# Side-chain swaps in a minibinder for a death-on-curing toxin

Our target is a type II toxin-antitoxin system death-on-curing family toxin from Phycisphaerae.

Target sequence: MPEIVFLSPEDVIQIHRDQIEKYGGSPEVRDSGLLASAISTPESSFQGEYLHPSLPAMGAAYMFHLIQNHPFIDGNKRTGSMCALIFLNQNWAHLQVTVDQLGEMAFGIARSDLSKDQVIEIFEQHVEPYDSSDD

Starting minibinder: MEELFRKFTRREFREAQERHPEALFRLLSGIVAGDFEKEFDEVMREYGYSPEEIARHLEIIRRHGFNVSFIMPFAIYLLSQRQ

In silico complex, binder last:
């Protein structure tokens, strides 16, 4: 697997702040432990192997855990979605869904209507790499 | 135009991130918040596109179902044409 660029805690916090500043809501963290867990889970490994062994699975984990863990007072759906998209873009990939499908997935996670495995499957079916011809 | 963005390269994306970081962030934010048309209009006007041009570009995006994977390469192309 090529070297993966993960989001830092500072990245996630800044993304959240920007979402709150632009679209409203409280900027406060509701549960800092759940925030730390959501940020670290996509890069979690055991014996040198990622627990999320594909770029799509890692992106799905950001979206799922930032929304489901509800670590912020407001903006969890927006932040989880942004983090997933930014993570994929930083790793030269993109999620091939419509704006409405992205929103429906975020609501499905927040309502516990979508499992983590279902979100991973959607990402695995719809994440595509950018052309690597100029590597 | 649409064929040009079927395979957007890593180099092109990297260059766009370096040249247009605020614009790309605003467009992504609009996608995520469900406010994309407003953000697209504002960003494109700042880059010098007329209302008529913006309407045409939005129609192209609508024909692609507001697909996130189409929106971002297309927007990057439009941003690069004016700067």
């Amino acid at each position: 697997m090529p070297e993966i660029v993960f989001l830092s805690p500072e990245d996630v916090i800044q993304i959240h702040r920007d979402q709150i500043e632009k679209y409203g809501g409280s900027p406060e963290v509701r549960d800092s432990g759940l925030l730390a867990s959501a940020i670290s889970t996509p890069e979690s490994s055991f014996q040198g192997e990622y627990l999320h062994p594909s770029l799509p699975a890692m992106g799905a984990a950001y979206m799922f855990h930032l929304i489901q863990n509800h670590p912020f007072i407001d903006g969890n759906k927006r932040t989880g979605s942004m983090c997933a998209l930014i993570f994929l873009n930083q790793n030269w990939a993109h999620l091939q869904v419509t704006v409405d499908q992205l929103g429906e997935m975020a609501f499905g996670i927040a309502r516990s209507d979508l499992s983590k495995d279902q979100v991973i499957e959607i990402f695995e079916q719809h994440v595509e790499p950018y052309d690597s011809s100029d590597d | 135009m649409e064929e040009l963005f079927r395979k957007f390269t890593r180099r092109e994306f990297r260059e766009a991130q370096e040249r247009h970081p605020e614009a790309l962030f605003r467009l992504l934010s609009g996608i995520v918040a469900g406010d994309f048309e407003k953000e697209f209009d504002e960003v494109m006007r700042e880059y010098g596109y007329s209302p008529e041009e913006i309407a045409r570009h939005l129609e192209i995006i609508r024909r692609h179902g507001f697909n996130v994977s189409f929106i971002m390469p297309f927007a990057i192309y439009l941003l690069s044409q004016r700067q």

Every structure and binding effect here is computed, and only experiments could confirm them.

## The target's W92, Y23 and strand edge

We begin with R10F+A33V. Binder R10, in helix 1, lies against target W92 and S132 and shares a backbone hydrogen bond with D131, while binder A33, in helix 2, rests on target Y23. The pair is worth a look, because it is predicted to impair binding. F10 meets target Q90 and W92 but loses the backbone bond, V33 reaches target R78, and binder F13 and D35 lose aromatic neighbors. The added bulk may unsettle both patches.

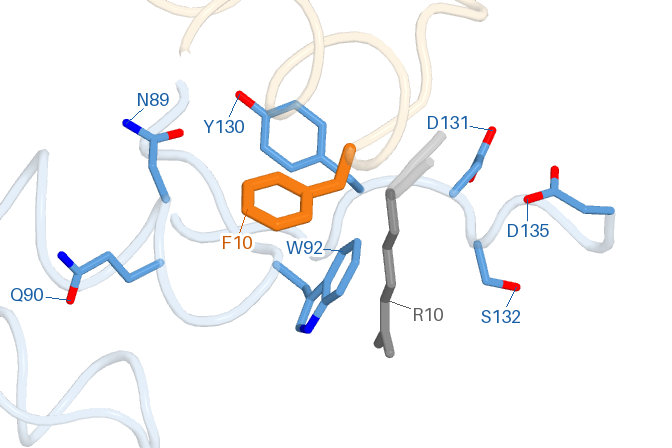
R10F near target Q90, W92 and D131, with the old side chain gray, the new one orange and target residues blue. Dashes in these pictures mark polar contacts in a single prediction; a bond that most other predictions lack is treated as absent in the text.

Step two, R10F+A33T, revisits the same residues, beside target W92 and Y23. On this prediction, it would make binding weaker. The backbone bond survives, so its loss cannot explain both results. T33, branched like valine, also reaches target R78, and binder D35 again leaves target Y23. Crowding is plausible, though F10 could be responsible.

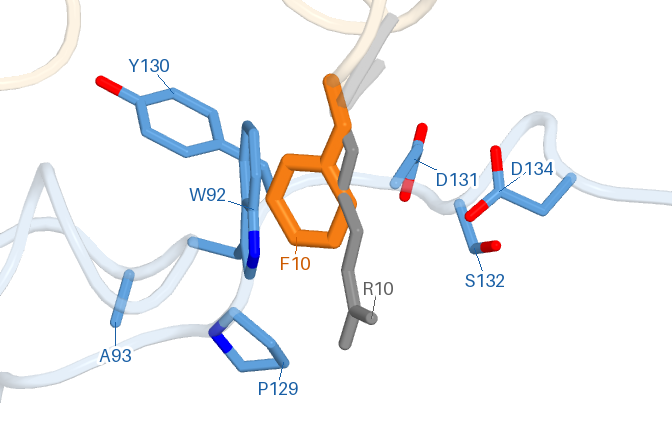
R10F beside target W92, D131 and S132.

Now take F66Y+S69L. Binder F66, in a loop, touches target V99 and bonds to its backbone; binder S69, in helix 5, hydrogen-bonds to target H94 and the backbone of L95 and Q96. Predicted binding goes down against the working design, our best so far. Y66 keeps its contacts, but leucine has no hydroxyl, and losing the serine's bonds is the likely cost.

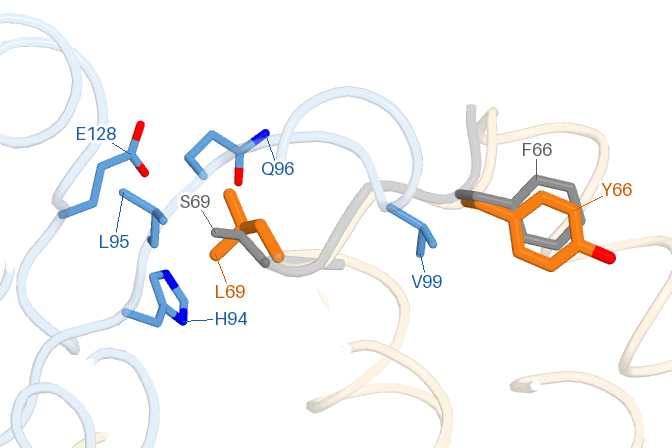
F66Y+S69L with target H94, L95, Q96 and V99.

F13H changes a helix 1 ring that nestles against target N89, W92 and Y130. This variant looks neither better nor worse as a predicted binder. H13 retains only Y130, suggesting that the other contacts are dispensable.

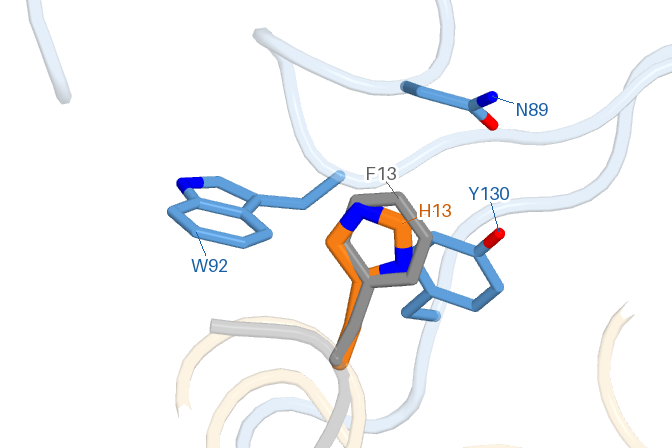
F13H with target N89, W92 and Y130.

F8L+F13K changes that ring again, along with binder loop residue F8, which touches target Y130. What the pair does to computed binding is leave it about as is. L8 just grazes target D131, while K13 keeps the phenylalanine's partners, probably through its long carbon stem.

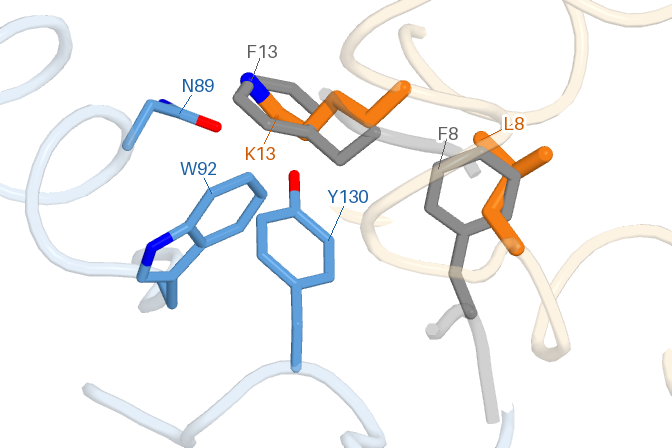
F8L+F13K near target N89, W92 and Y130.

Next comes R11K+S29N. Binder R11 touches target D134; binder S29, in helix 2, hydrogen-bonds to target Q19 and sits against Y23. This one merits a look, because it impairs modelled binding. K11 hardly reaches D134, and N29 keeps the Q19 bond but loses Y23. Either loosened contact could matter.

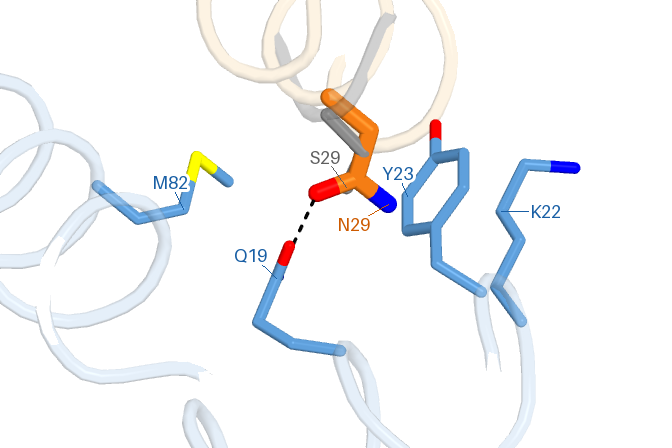
S29N with target Q19, K22 and Y23.

A33P replaces the binder alanine resting on target Y23. On this prediction, binding would be far weaker. The complex has no reliable modelled arrangement, so we cannot read new contacts. Proline lacks a backbone NH and may distort helix 2.

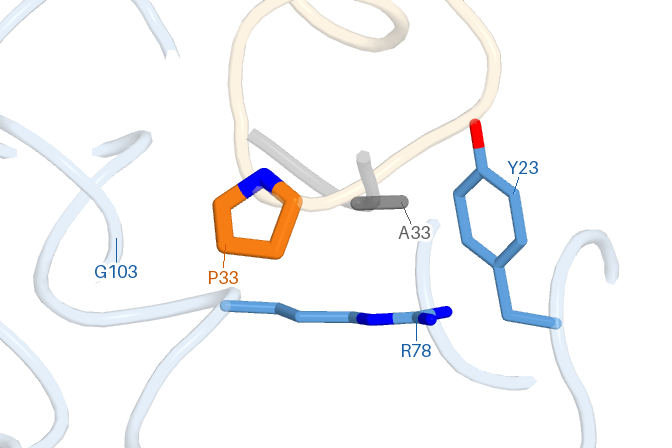
A33P near target Y23 and R78.

R10A+I71V shortens the binder arginine beside target W92 and S132, and a helix 5 isoleucine that brushes target V99. Computed binding falls sharply against the working design. A10 keeps W92 and the D131 backbone bond but loses S132, and V71 has no lasting partner. These modest changes do not readily explain so large a drop.

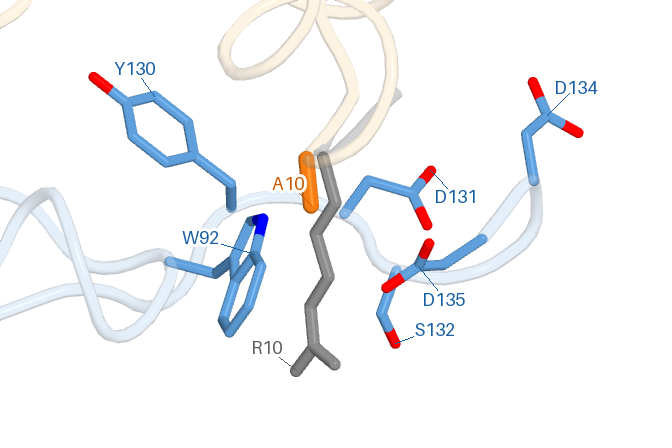
R10A with target W92, D131 and S132.

In F8H+R14K, the outgoing binder residues touch target Y130 and W92, respectively. The variant looks no better or worse than the working design in the prediction. H8 makes no consistent contact and K14 only skims W92, so both original contacts seem peripheral.

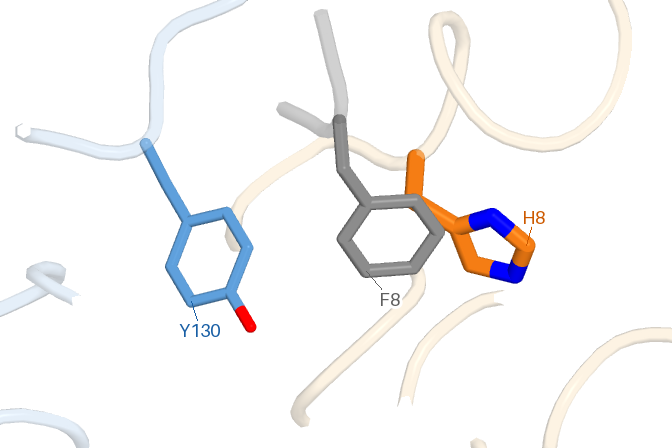
F8H near target Y130.

## Helices 1 and 2 and their neighbors

F13W+G30A changes the binder ring beside target N89, W92 and Y130, and a helix 2 glycine that grazes target Y23. What it does to predicted binding is strengthen it, and we carry both swaps forward. Each position keeps its partners, while binder E39 loses a hydrogen bond to target Y23, so the contacts offer no clear explanation. Alanine may steady the helix, but neither swap is tested alone.

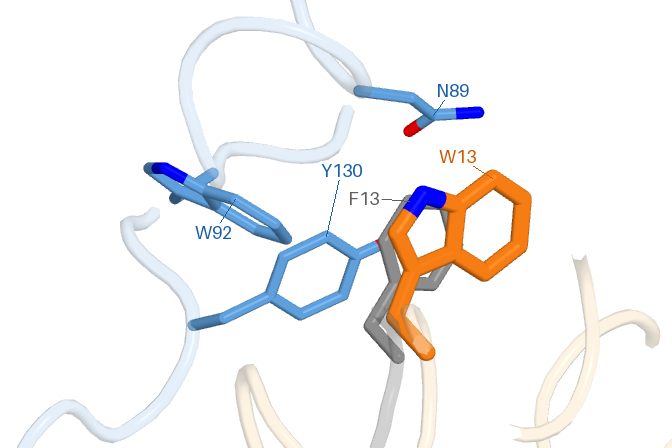
F13W with target N89, W92 and Y130.

R10E+L28Q reverses the binder charge beside target W92, D131 and S132, and replaces a helix 2 leucine lying against target M82 and L85. It deserves a look, because it is expected to impair binding. E10 hydrogen-bonds to W92 and Q28 to target N89, but Q28 loses L85, and binder T9 lets go of target D131 and D134. The lost packing may outweigh the new bonds.

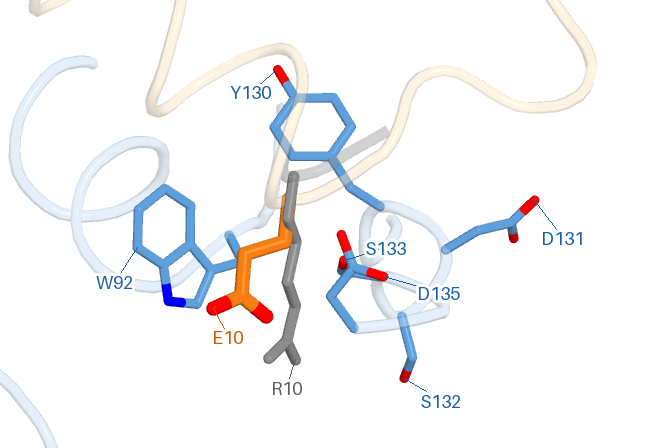
R10E with target W92, D131 and S132 in step eleven.

Consider I31L+E42V. Binder I31 sits against target V99, and binder E42, in helix 3, lightly touches target K22. On this prediction, the pair would weaken binding. L31 only grazes V99, and V42 loses touch with the target. A poorer hydrophobic fit or the loss of a negative charge near K22 could be the cause.

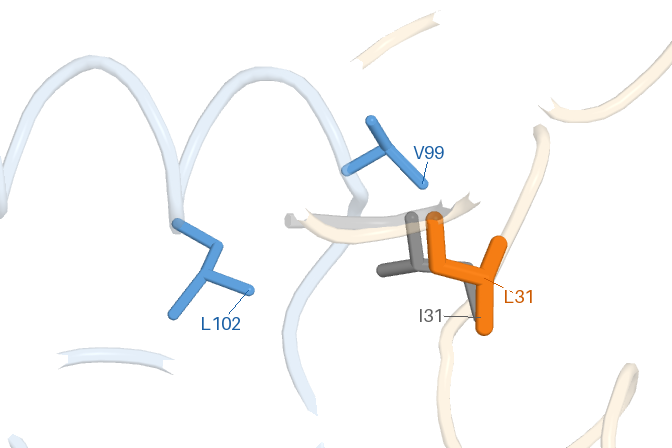
I31L with target V99 and L102.

W13M+P73N swaps the binder tryptophan beside target N89, W92 and Y130, and a helix 5 proline with no regular target partner. Predicted binding goes up, and this becomes the working design. M13 keeps W92 and Y130, N73 hydrogen-bonds to Y130, and binder N67 gains a bond to target Q96. The new bonds may help, as may removing a proline from a helix, though we cannot divide the credit.

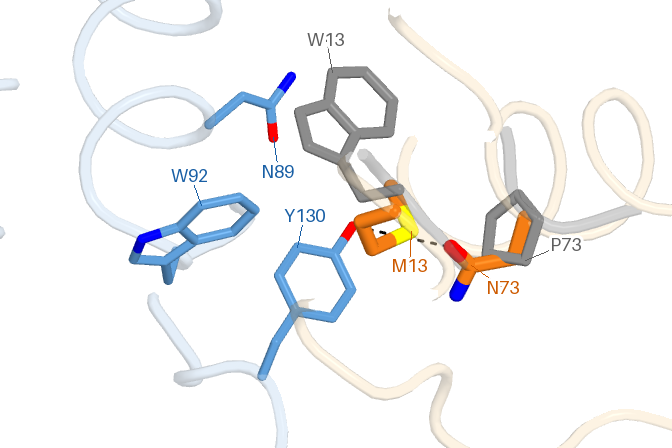
W13M+P73N near target N89, W92 and Y130.

M13E puts an acid where the binder methionine touches target W92 and Y130. The variant looks like an equal of the working design in predicted binding. E13 gives up W92 but hydrogen-bonds to target N89 and Y130, perhaps an even trade. We keep methionine.

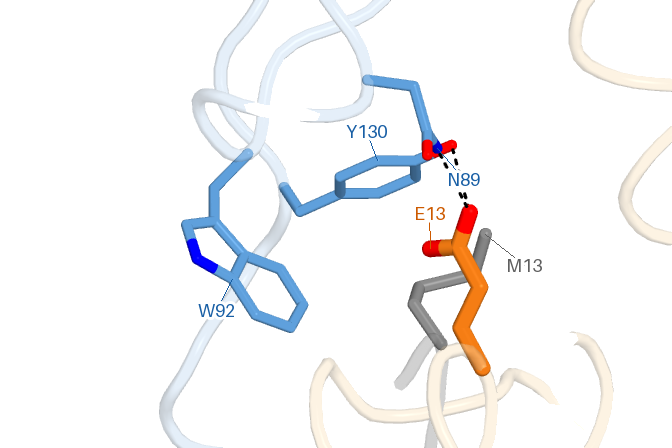
M13E with target N89, W92 and Y130.

F25Y adds a hydroxyl to a helix 2 ring lying against target D18 and M82. Its computed effect is to strengthen binding, so it joins the working design. Y25 keeps those contacts, hydrogen-bonds to D18 and reaches target I86. Tyrosine probably suits a site that is greasy on one side and acidic on the other.

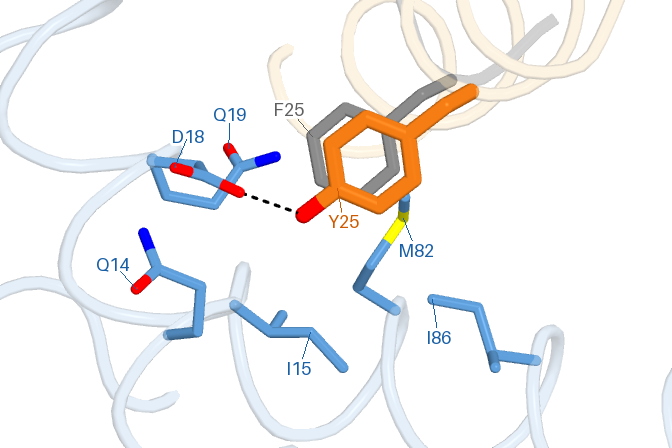
F25Y with target D18, M82 and I86.

## The target's tail and V99

R10Q replaces a binder arginine that now touches target W92, Y130 and S132 and bonds to the backbone of Y130 and D131. It is worth a look, because it hardly moves predicted binding. Q10 preserves all of this, suggesting that the positive charge is unnecessary.

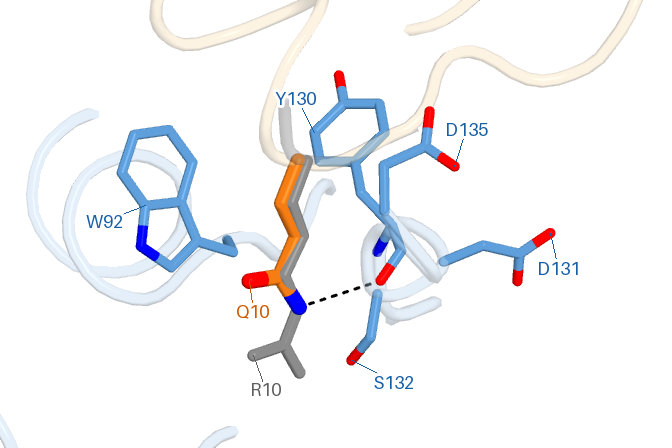
R10Q with target W92, Y130, D131 and S132.

We return to R10E+L28Q, with the binder arginine still beside target W92 and the leucine against target M82 and L85. On this prediction, binding would be little different. E10 and Q28 again bond to target W92 and N89, but Q28 now keeps L85. That may explain the milder result: the same swaps can fare differently in a changed binder.

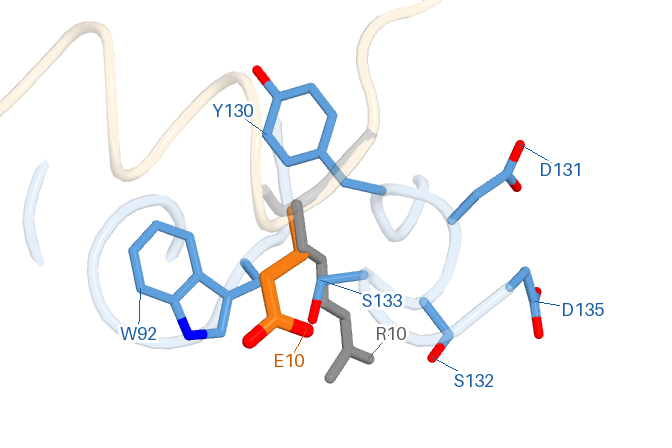
R10E with target W92, D131 and S132 in step seventeen.

F66N removes the binder loop ring that touches target V99. Computed binding stays roughly flat against the working design. N66 keeps both the contact and the backbone hydrogen bond, so the backbone probably matters more than the ring.

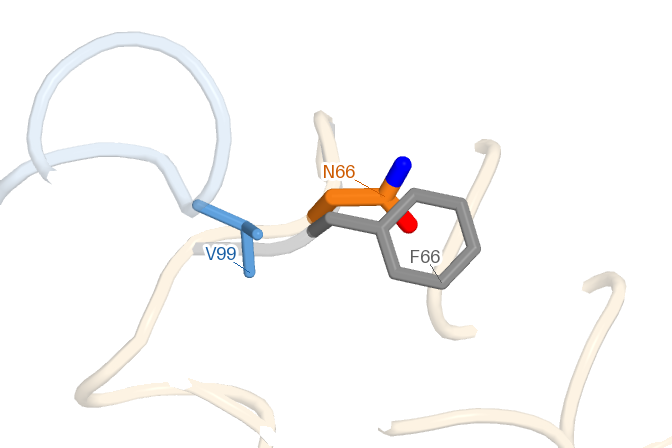
F66N beside target V99.

Now we take R10E alone, replacing the binder arginine against target W92, Y130 and S132. The variant looks neither stronger nor weaker in the prediction. E10 loses Y130 and S132 but keeps the D131 backbone bond and hydrogen-bonds to W92, which may compensate.

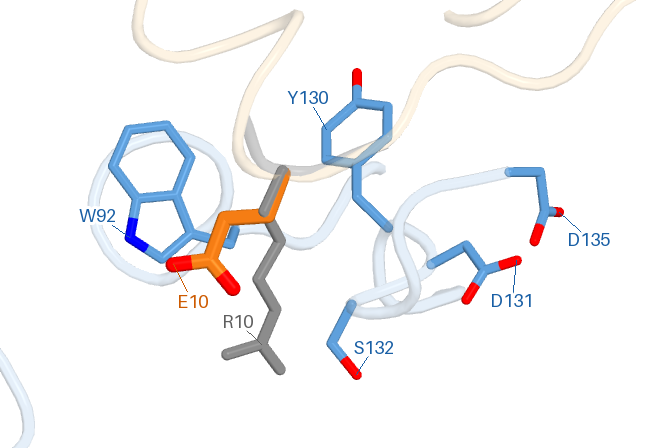
R10E with target W92, Y130 and D131 in step nineteen.

## The whole interface

The best design carries F13M+F25Y+G30A+P73N. It is predicted to bind far better than the start, with a confidently modelled interface.

Final minibinder: MEELFRKFTRREMREAQERHPEALYRLLSAIVAGDFEKEFDEVMREYGYSPEEIARHLEIIRRHGFNVSFIMNFAIYLLSQRQ

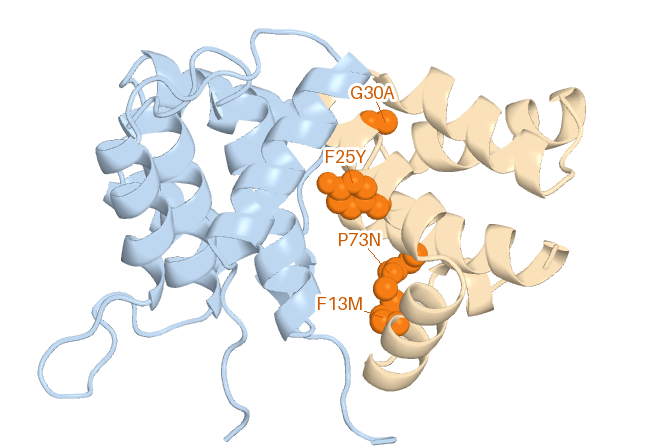
The final complex, with the target pale blue, the binder pale orange and side chains that differ from the start as orange spheres.

So what does this target want? Along binder helix 2, the predictions favor tyrosine at 25, bonding to target D18 while covering M82 and I86. The best design keeps hydrophobic L28 and V32 against target M82, I31 facing target V99, and small residues at 29, 30 and 33 near target Q19 and Y23. Binder E39 supplies a salt bridge to target K22.

Along the target's strand edge, the predictions favor backbone pairing from binder positions 66 and 68 to target V99 and V97, with a small hydrogen-bonding serine at 69. Binder position 66 needs no ring.

Around target W92 and Y130, they allow more freedom. Binder position 10 accepts long polar side chains of either charge or none, and 13 tolerates varied chemistry; methionine there, together with asparagine at 73, is favored.

Above all, the predictions argue against proline at binder position 33 and against R10A+I71V. With less certainty, since these came in pairs, they also discourage phenylalanine at 10, branched residues at 33 and leucine at 69.